Edits to a nanobody against a RelE/ParE family toxin

The target was a RelE/ParE family toxin from a type II toxin-antitoxin system of a Verrucomicrobiota bacterium, possibly just one domain of the protein. The site was a largely helical surface bordered by strand residues. All structures and outcomes below are computed predictions, and none was measured in an experiment.

Target sequence: MGLEIRLTKRAEEDLNEIFNYVAQDNPDAAERFAQRLLKRTEILRTFPNAGRTFRKRERIRRLVEGPILILYTVHLQARQVEIRRFWHGARGTPKGDDI

Starting nanobody sequence: QVQLQESGGGLVQPGGSLRLSCAASGFTFIILIQRWYRQAPGEEREFVAFIVVGGDYSNYADSVKGRFTISRDNGKNTLYLQMNSLKPEDTAVYFCVAFVPFEGLSWGQGTQVTVSS

Predicted starting complex, target first:
Amino acid sequence: MGLEIRLTKRAEEDLNEIFNYVAQDNPDAAERFAQRLLKRTEILRTFPNAGRTFRKRERIRRLVEGPILILYTVHLQARQVEIRRFWHGARGTPKGDDI
Amino acid sequence: QVQLQESGGGLVQPGGSLRLSCAASGFTFIILIQRWYRQAPGEEREFVAFIVVGGDYSNYADSVKGRFTISRDNGKNTLYLQMNSLKPEDTAVYFCVAFVPFEGLSWGQGTQVTVSS
């Protein structure tokens, strides 16, 4: 019995933007990349603390998959992991207002 | 799990037109991309067209380009395929496909299109 993964609206928009960028020339590559990102998050169902601490006060953790930072929080009482952002590293380090 | 229901198939003469529909429901995450595939008897499934739901981008297999148009009504969560100038080689079962985060690919049951004299 693992935790449920949820995406914030912002994370869904991020995923859509990343997907649109890749899909213009190669929709199969876009799908494979999105599947890889989402597969990367599956470990969080069992090991929610697998990501490194990113912002301790807000309890934000991060995973990395290729150029993408996956920013998330863990909500044990609700048995959920909330993906807050899929952040492309070319944008620099995400700031507090970006999460 | 997303559920997909195709409709609009039928029998049509060469040169005719059909409009396929695919209603989507039961999903908890956004649909990222939808596709139409087709499968003629004894053949492998063949890509027809895709549309990226969050953007204004779509594209087609060369065999249908200029004759088929993929579109989506986001308010109704319904995917369409307008098929014009139909040929006997377009005869197939047409499948609607959606990619949804964490659900992966989901396929409809298909709708039969038959182009015959």
């Amino acid at each position: 019995m693992g935790l449920e993964i949820r995406l914030t609206k912002r994370a869904e928009e991020d995923l859509n933007e990343i997907f649109n960028y890749v899909a213009q020339d190669n929709p199969d590559a876009a799908e494979r990349f999105a599947q890889r990102l989402l597969k990367r998050t599956e470990i969080l169902r069992t090991f929610p603390n697998a990501g490194r601490t990113f912002r301790k006060r807000e309890r934000i953790r991060r995973l990395v998959e290729g150029p993408i930072l996956i920013l998330y929080t863990v909500h044990l009482q609700a048995r959920q992991v909330e993906i807050r952002r899929f952040w492309h590293g070319a944008r620099g380090t995400p700031k507090g207002d970006d999460i | 799990q997303v559920q997909l229901q195709e409709s609009g198939g039928g029998l049509v003469q060469p040169g005719g037109s059909l409009r396929l529909s695919c209603a989507a429901s039961g999903f908890t995450f956004i649909i990222l991309i939808q596709r139409w595939y087709r499968q003629a008897p004894g053949e492998e499934r063949e890509f027809v067209a895709f549309i990226v739901v969050g953007g204004d981008y779509s594209n087609y297999a060369d065999s249908v380009k200029g004759r088929f148009t993929i579109s989506r009504d986001n308010g109704k969560n319904t995917l369409y395929l307008q098929m014009n100038s139909l040929k006997p080689e377009d005869t197939a079962v047409y499948f609607c496909v959606a990619f949804v985060p964490f659900e992966g690919l989901s396929w409809g049951q298909g709708t039969q299109v038959t182009v015959s004299s």

Numbering runs sequentially along each chain, without an antibody scheme. At the start, the binder's CDR1 (including positions 29 to 33) lay against target residues from Leu7 to Phe19, and CDR2 (around 50 to 59) covered Phe19 to Pro27. CDR3 (around 99 to 105) reached target Glu31 and a hydrophobic patch of Ile5, Leu7 and Leu38. Binder Arg35 formed salt bridges with target Asp28 and Glu31.

The first variant was Ile30Tyr + Phe102Tyr. Ile30 had touched target Glu12, and Phe102 the hydrophobic patch. The pair was expected to help and was kept. Tyr30 stayed against Glu12, while Tyr102 contacted target Ile5, Leu38 and Glu42 and hydrogen-bonded to Thr41. Tyrosine plausibly suited a greasy patch with a polar rim, although neither edit was tested alone.

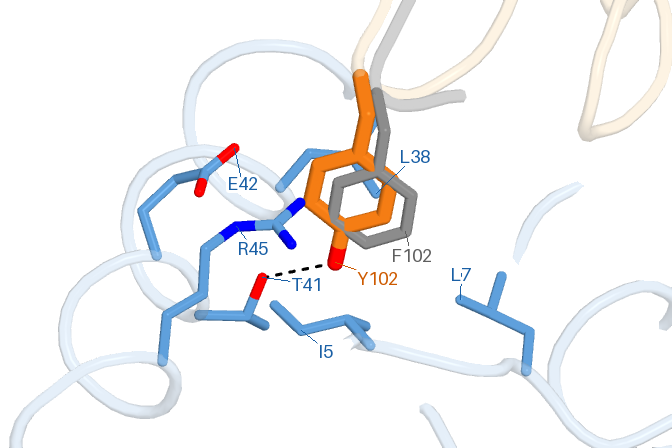
Phe102Tyr beside target Ile5, Leu38 and Thr41, with the old side chain gray, the new one orange and target residues blue. Dashes in these pictures mark polar contacts in a single prediction; the description keeps to bonds found in a majority of the models.

Next came Tyr30Ile + Val52Thr, reverting the residue beside target Glu12 and replacing a valine against target Phe19. This variant was superior by the score and became the best design so far. Ile30 touched target Glu12 and Asn16, and Thr52 hydrogen-bonded to target Asn20. Threonine offers a hydroxyl within a valine-like shape, which may have suited this partly polar spot.

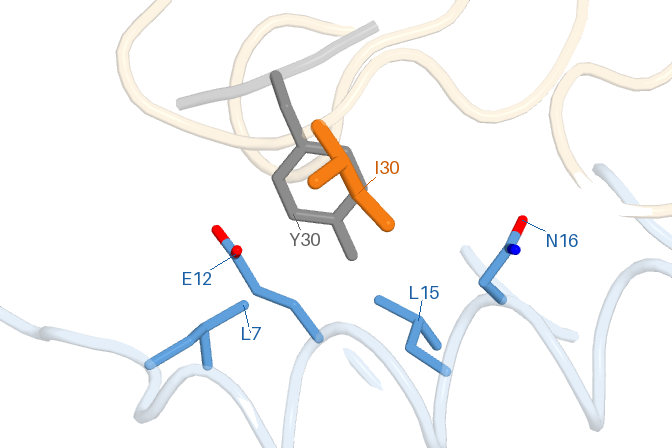
Tyr30Ile near target Glu12 and Asn16.

Phe29Lys + Leu32Met changed the CDR1 residues that rested on target Leu7 and on Leu15, Asn16 and Phe19, respectively. It was expected to hurt greatly and was dropped. Lys29 found no stable partner, and Met32 no longer reached Phe19. Lost hydrophobic contact at either position could explain the decline.

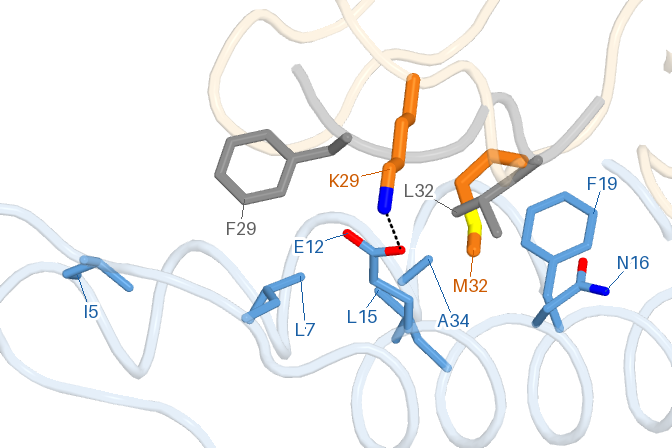
Phe29Lys + Leu32Met with target Leu7, Leu15, Asn16 and Phe19.

In Gly55Asn + Pro101Ala + Leu105Tyr, the proline had sat against target Leu15 and Leu38, whereas the glycine only grazed target Asn20 and the leucine Glu31. Superior by the score, all three edits were carried forward. Asn55 hydrogen-bonded to Asn20 and Tyr105 to Glu31. The backbone of binder Val53 also bonded to target Asn16 and Asn20, while Thr52 lost its bond. Ala101 made little contact, so the new polar interactions may have outweighed the packing given up.

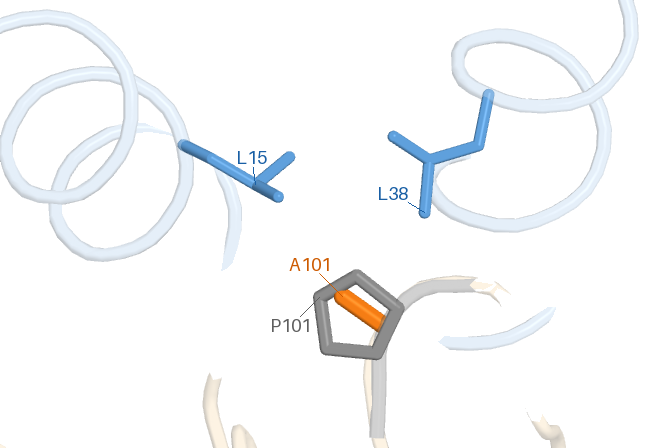
Pro101Ala beside target Leu15 and Leu38.

Ile33Ala + Tyr57Gln + Tyr102Phe followed. Ile33 had contacted target Phe19 and Glu31, Tyr57 target Gln24, and Tyr102 the hydrophobic patch and its rim. The score was essentially unchanged, and the variant was not adopted. Ala33 kept Phe19, Gln57 bonded to the target backbone at Asn20 and Gln24, and Phe102 lost target Thr41 and Glu42. Gains and losses may have cancelled.

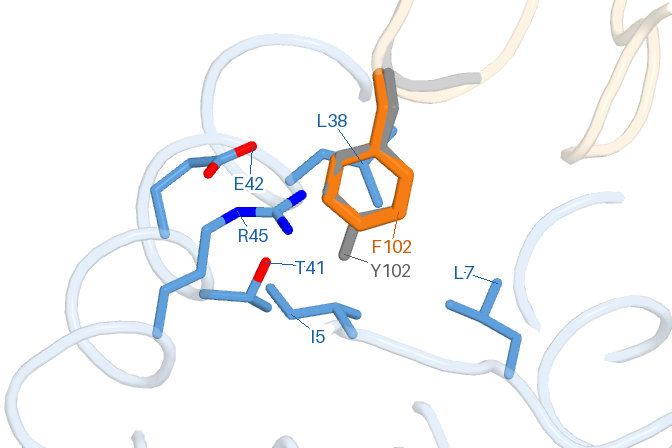
Tyr102Phe with target Leu38, Thr41 and Glu42.

Gly54Ala + Ala101Val + Tyr102Ile enlarged two small residues, one lightly touching target Asn16 and Asn20 and the other Leu15 and Leu38, and replaced the tyrosine bonded to target Thr41. It was far inferior by the score to the best design so far. The binder could not be placed reliably, so no contacts were available to explain the result.

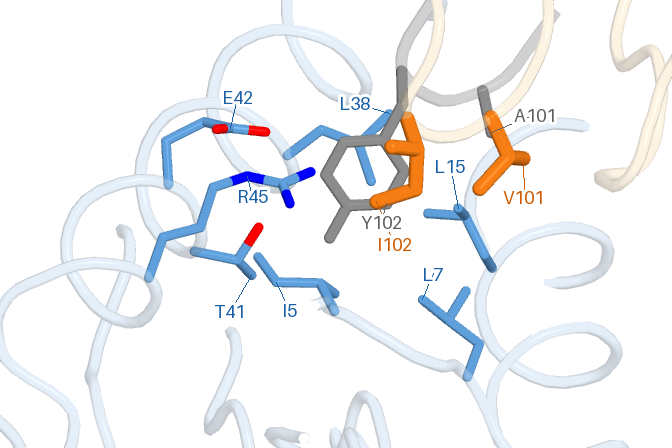
Ala101Val + Tyr102Ile with target Ile5, Leu15, Leu38 and Thr41.

Gly54Ser + Tyr102Phe again altered the glycine near target Asn16 and Asn20 and the tyrosine at target Thr41. The combination was expected to hurt substantially and was set aside. Ser54 touched Asn16 and bonded to Asn20, but binder Val53 and Asn55 lost their hydrogen bonds, and Phe102 could make none to Thr41. Losing polar contacts in two loops at once was a possible cause.

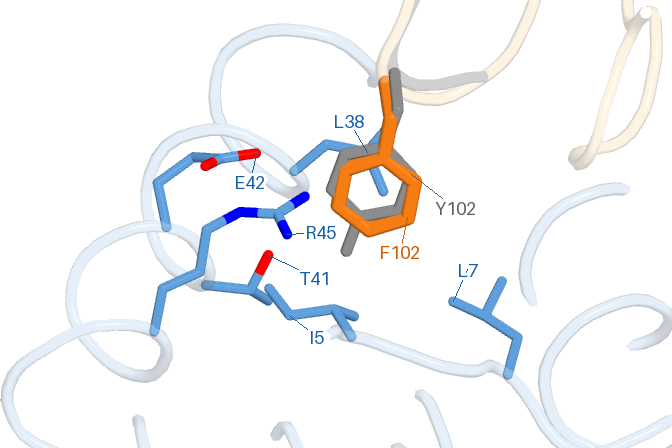
Tyr102Phe among target Ile5, Leu7, Leu38 and Thr41.

Asn55Leu + Tyr102Trp replaced side chains that hydrogen-bonded to target Asn20 and Thr41, respectively. It came out inferior by the score and was not kept. Trp102 retained the tyrosine's partners and added bonds to target Glu42 and the Leu38 backbone. Leu55, however, could only rest against Asn20, and binder Phe29 lost target Leu7. The added bonds apparently did not make up for such losses, or the larger ring had a cost of its own.

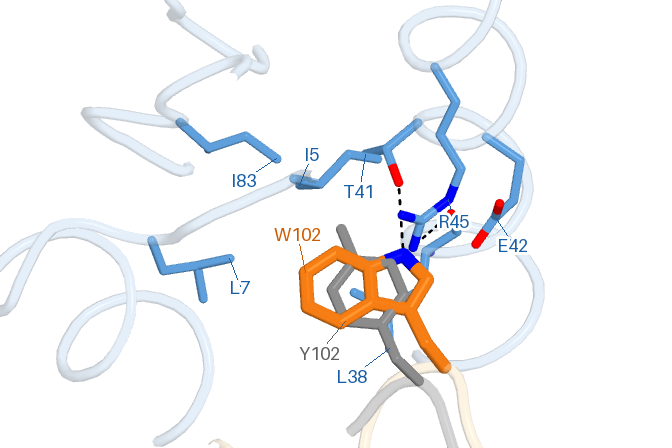
Tyr102Trp with target Leu38, Thr41, Glu42 and Ile83.

Ile33Ala + Gly54Ser + Tyr57Gln recombined earlier edits. Ile33 had touched target Phe19 and Glu31, Gly54 had brushed Asn16 and Asn20, and Tyr57 had lain on Gln24. This set was expected to help and became the best design so far. Ser54 bonded to target Asn20 and Gln57 to its backbone, while binder Asn55 kept its bond and Val53 lost its own. Ala33 stayed on target Phe19, and binder Phe50 gained Phe19 and Ala23, perhaps because the smaller alanine allowed a closer fit. These edits had brought no gain in the variants containing Tyr102Phe, which suggested that the tyrosine hydroxyl mattered.

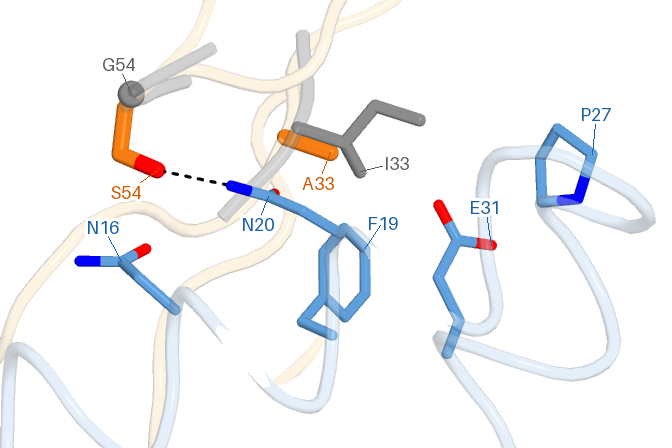
Ile33Ala + Gly54Ser near target Asn16, Phe19, Asn20 and Glu31.

Thr52Tyr + Phe99Asn was made on that new background. Thr52 had contacted target Phe19 and Asn20, and Phe99 had spanned target Phe19, Glu31, Ala34 and Gln35. By the score, the variant was far inferior. Tyr52 reached target Phe19, Ala23 and Pro27, and Asn99 bonded to Glu31 and Gln35, but binder positions 33, 50 and 99 all lost Phe19. Hydrogen bonds to exposed side chains were probably a poor exchange for that hydrophobic cluster.

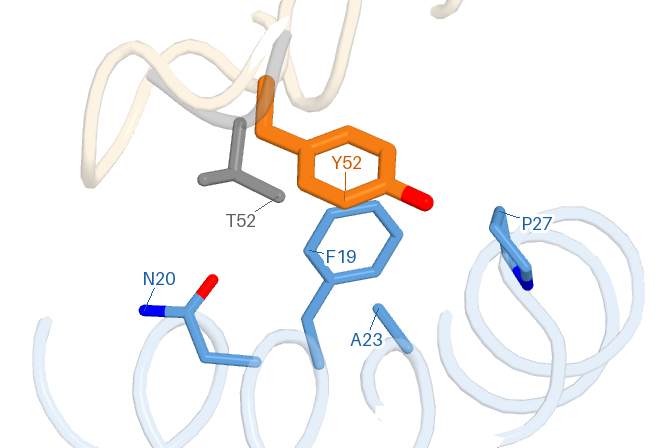
Thr52Tyr with target Phe19, Asn20, Ala23 and Pro27.

Gln57Ile + Phe99Ala changed the glutamine bonded to the backbone of target Asn20 and the ring lying between target Phe19 and Gln35. These edits were expected to hurt severely and were discarded. Ile57 touched target Asn20 and Gln24 without bonding, Ala99 scarcely reached target Glu31, and binder Asn55 lost its bond. Both the gap left by the ring and the thinner network at Asn20 may have contributed.

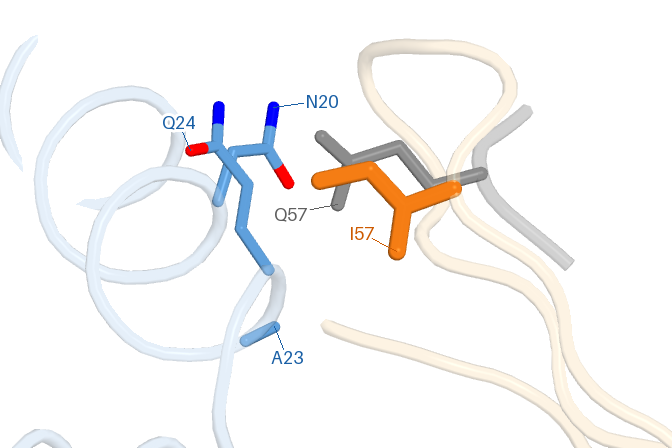
Gln57Ile beside target Asn20, Ala23 and Gln24.

Phe99Met + Tyr102Phe edited the CDR3 aromatics that met target Phe19 and Thr41, respectively. The result was inferior by the score. Met99 held target Glu31 and Gln35 but not Phe19 or Ala34, Phe102 lost the polar rim, and binder Phe29 left target Ile5 and Leu7. Reduced coverage of both hydrophobic areas was a plausible reason, along with the missing hydroxyl.

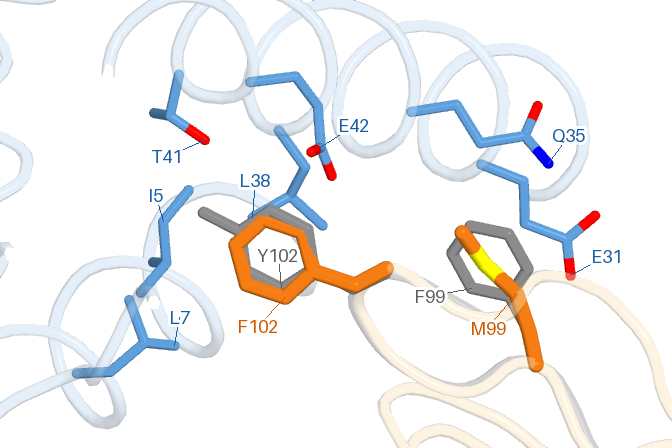
Phe99Met + Tyr102Phe with target Glu31, Gln35, Leu38 and Thr41.

Ala33Ser + Thr52Ile + Phe99Leu replaced three residues that all touched target Phe19. It was expected neither to help nor to hurt, and the best design so far stood. Leu99 lost target Phe19 and Ala34, and binder Asn55 lost target Asn20, but Ser33 added a bond to target Glu31 and Ile52 reached Ala23. Since Ser33 and Ile52 both stayed on Phe19, they may have compensated for the missing ring.

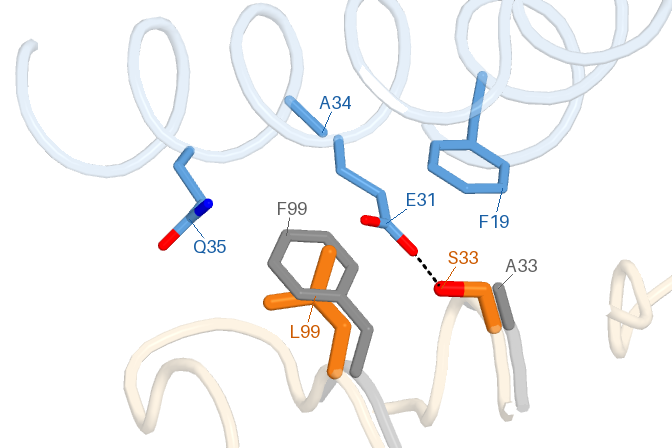
Ala33Ser + Phe99Leu with target Phe19, Glu31, Ala34 and Gln35.

In Ser54Phe + Asn59Leu + Gly104Asp, the serine had bonded to target Asn20, while the other two only skimmed target Pro27 and Gln35. The variant was expected to hurt and was left behind. Phe54 touched target Asn16 but lost the bond, Leu59 settled against Pro27, and Asp104 had no lasting contact. The lost bond may have been responsible, as may an added negative charge near an acidic target surface.

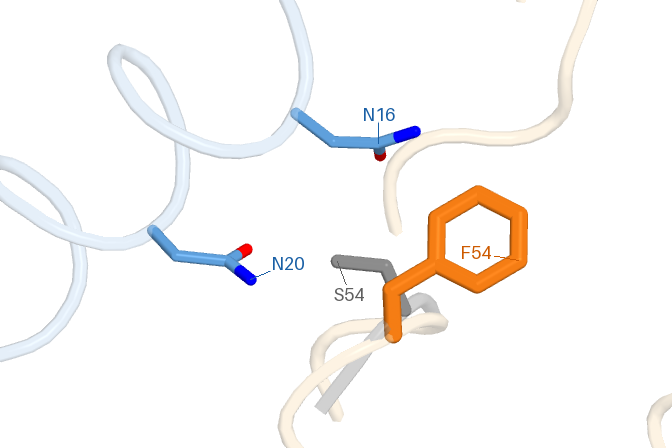
Ser54Phe beside target Asn16 and Asn20.

Phe29Asp + Thr52Gln + Ser54Gln replaced the ring on target Ile5 and Leu7 and two short side chains at target Asn20. It proved inferior by the score. Asp29 made no consistent contact, and Gln52 traded target Phe19 for Ala23. Gln54 still bonded to Asn20, but binder Asn55 and Gln57 no longer did. The longer side chains may have disturbed CDR2 while the aspartate left hydrophobic surface uncovered.

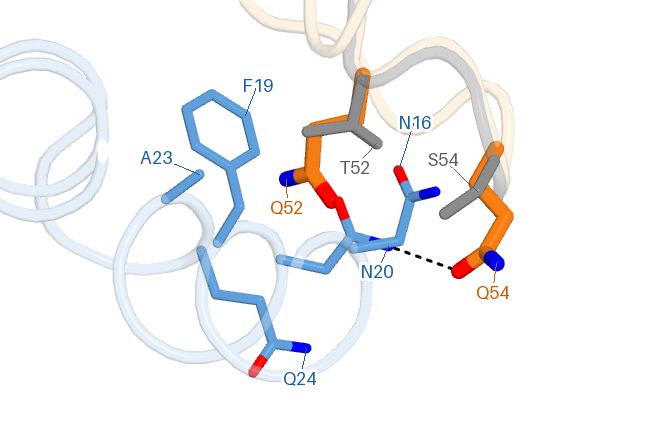
Thr52Gln + Ser54Gln near target Asn16, Phe19, Asn20 and Ala23.

Phe50Leu + Phe99Tyr + Gly104Thr altered two rings that contacted target Phe19 and the glycine near target Gln35. It was expected to hurt considerably. No dependable model of the complex emerged, so the cause could not be traced to any contact or single edit.

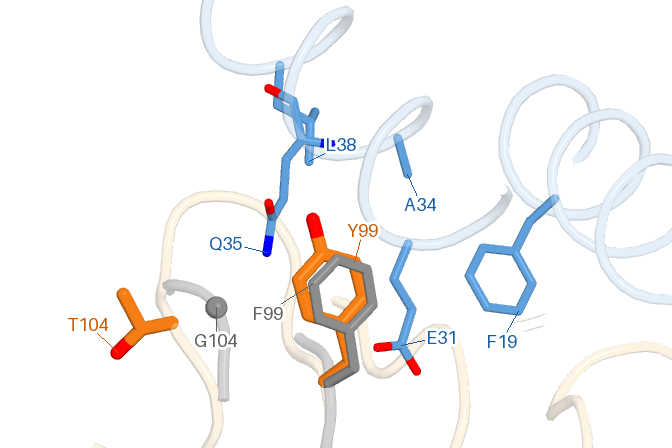
Phe99Tyr + Gly104Thr with target Phe19, Glu31, Ala34 and Gln35.

The best design overall was the one produced by Ile33Ala + Gly54Ser + Tyr57Gln, which also carried Val52Thr + Gly55Asn + Pro101Ala + Phe102Tyr + Leu105Tyr. It was far superior to the start by the score, and its interface was predicted with confidence.

Final nanobody sequence: QVQLQESGGGLVQPGGSLRLSCAASGFTFIILAQRWYRQAPGEEREFVAFITVSNDQSNYADSVKGRFTISRDNGKNTLYLQMNSLKPEDTAVYFCVAFVAYEGYSWGQGTQVTVSS

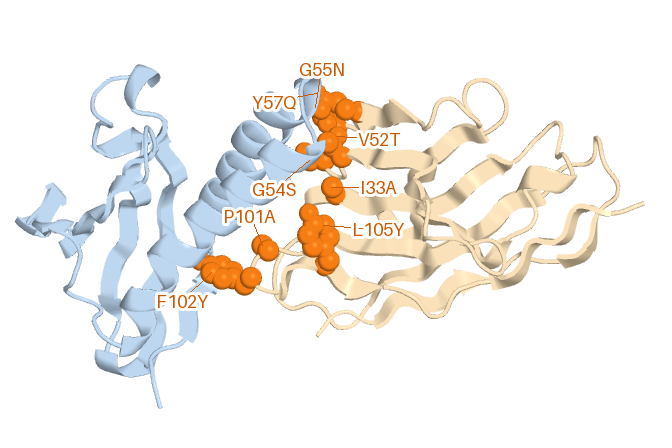
The final complex, with the target pale blue, the binder pale orange and side chains that differ from the start as orange spheres.

Because edits always came in groups, preferences at single positions remain inferences. The predictions favored hydrophobic cover in two places: binder Leu32, Ala33, Phe50 and Phe99 around target Phe19, and binder Phe29 and Tyr102 over target Ile5 and Leu7. Tyrosine suited position 102, where its ring also met target Leu38 and its hydroxyl could reach Thr41. Around target Asn20, the predictions favored compact polar residues at binder positions 52, 54 and 55, with glutamine at 57 bonding to the backbone. Target Glu31 was met by binder Tyr105 and by Arg35, which was never varied. The predictions disfavored variants with a charge at binder position 29, a small or polar residue at 99, a bulky one at 54, or a nonpolar one at 55 or 57. Extra hydrogen bonds were no guarantee of improvement when hydrophobic contacts were lost alongside them.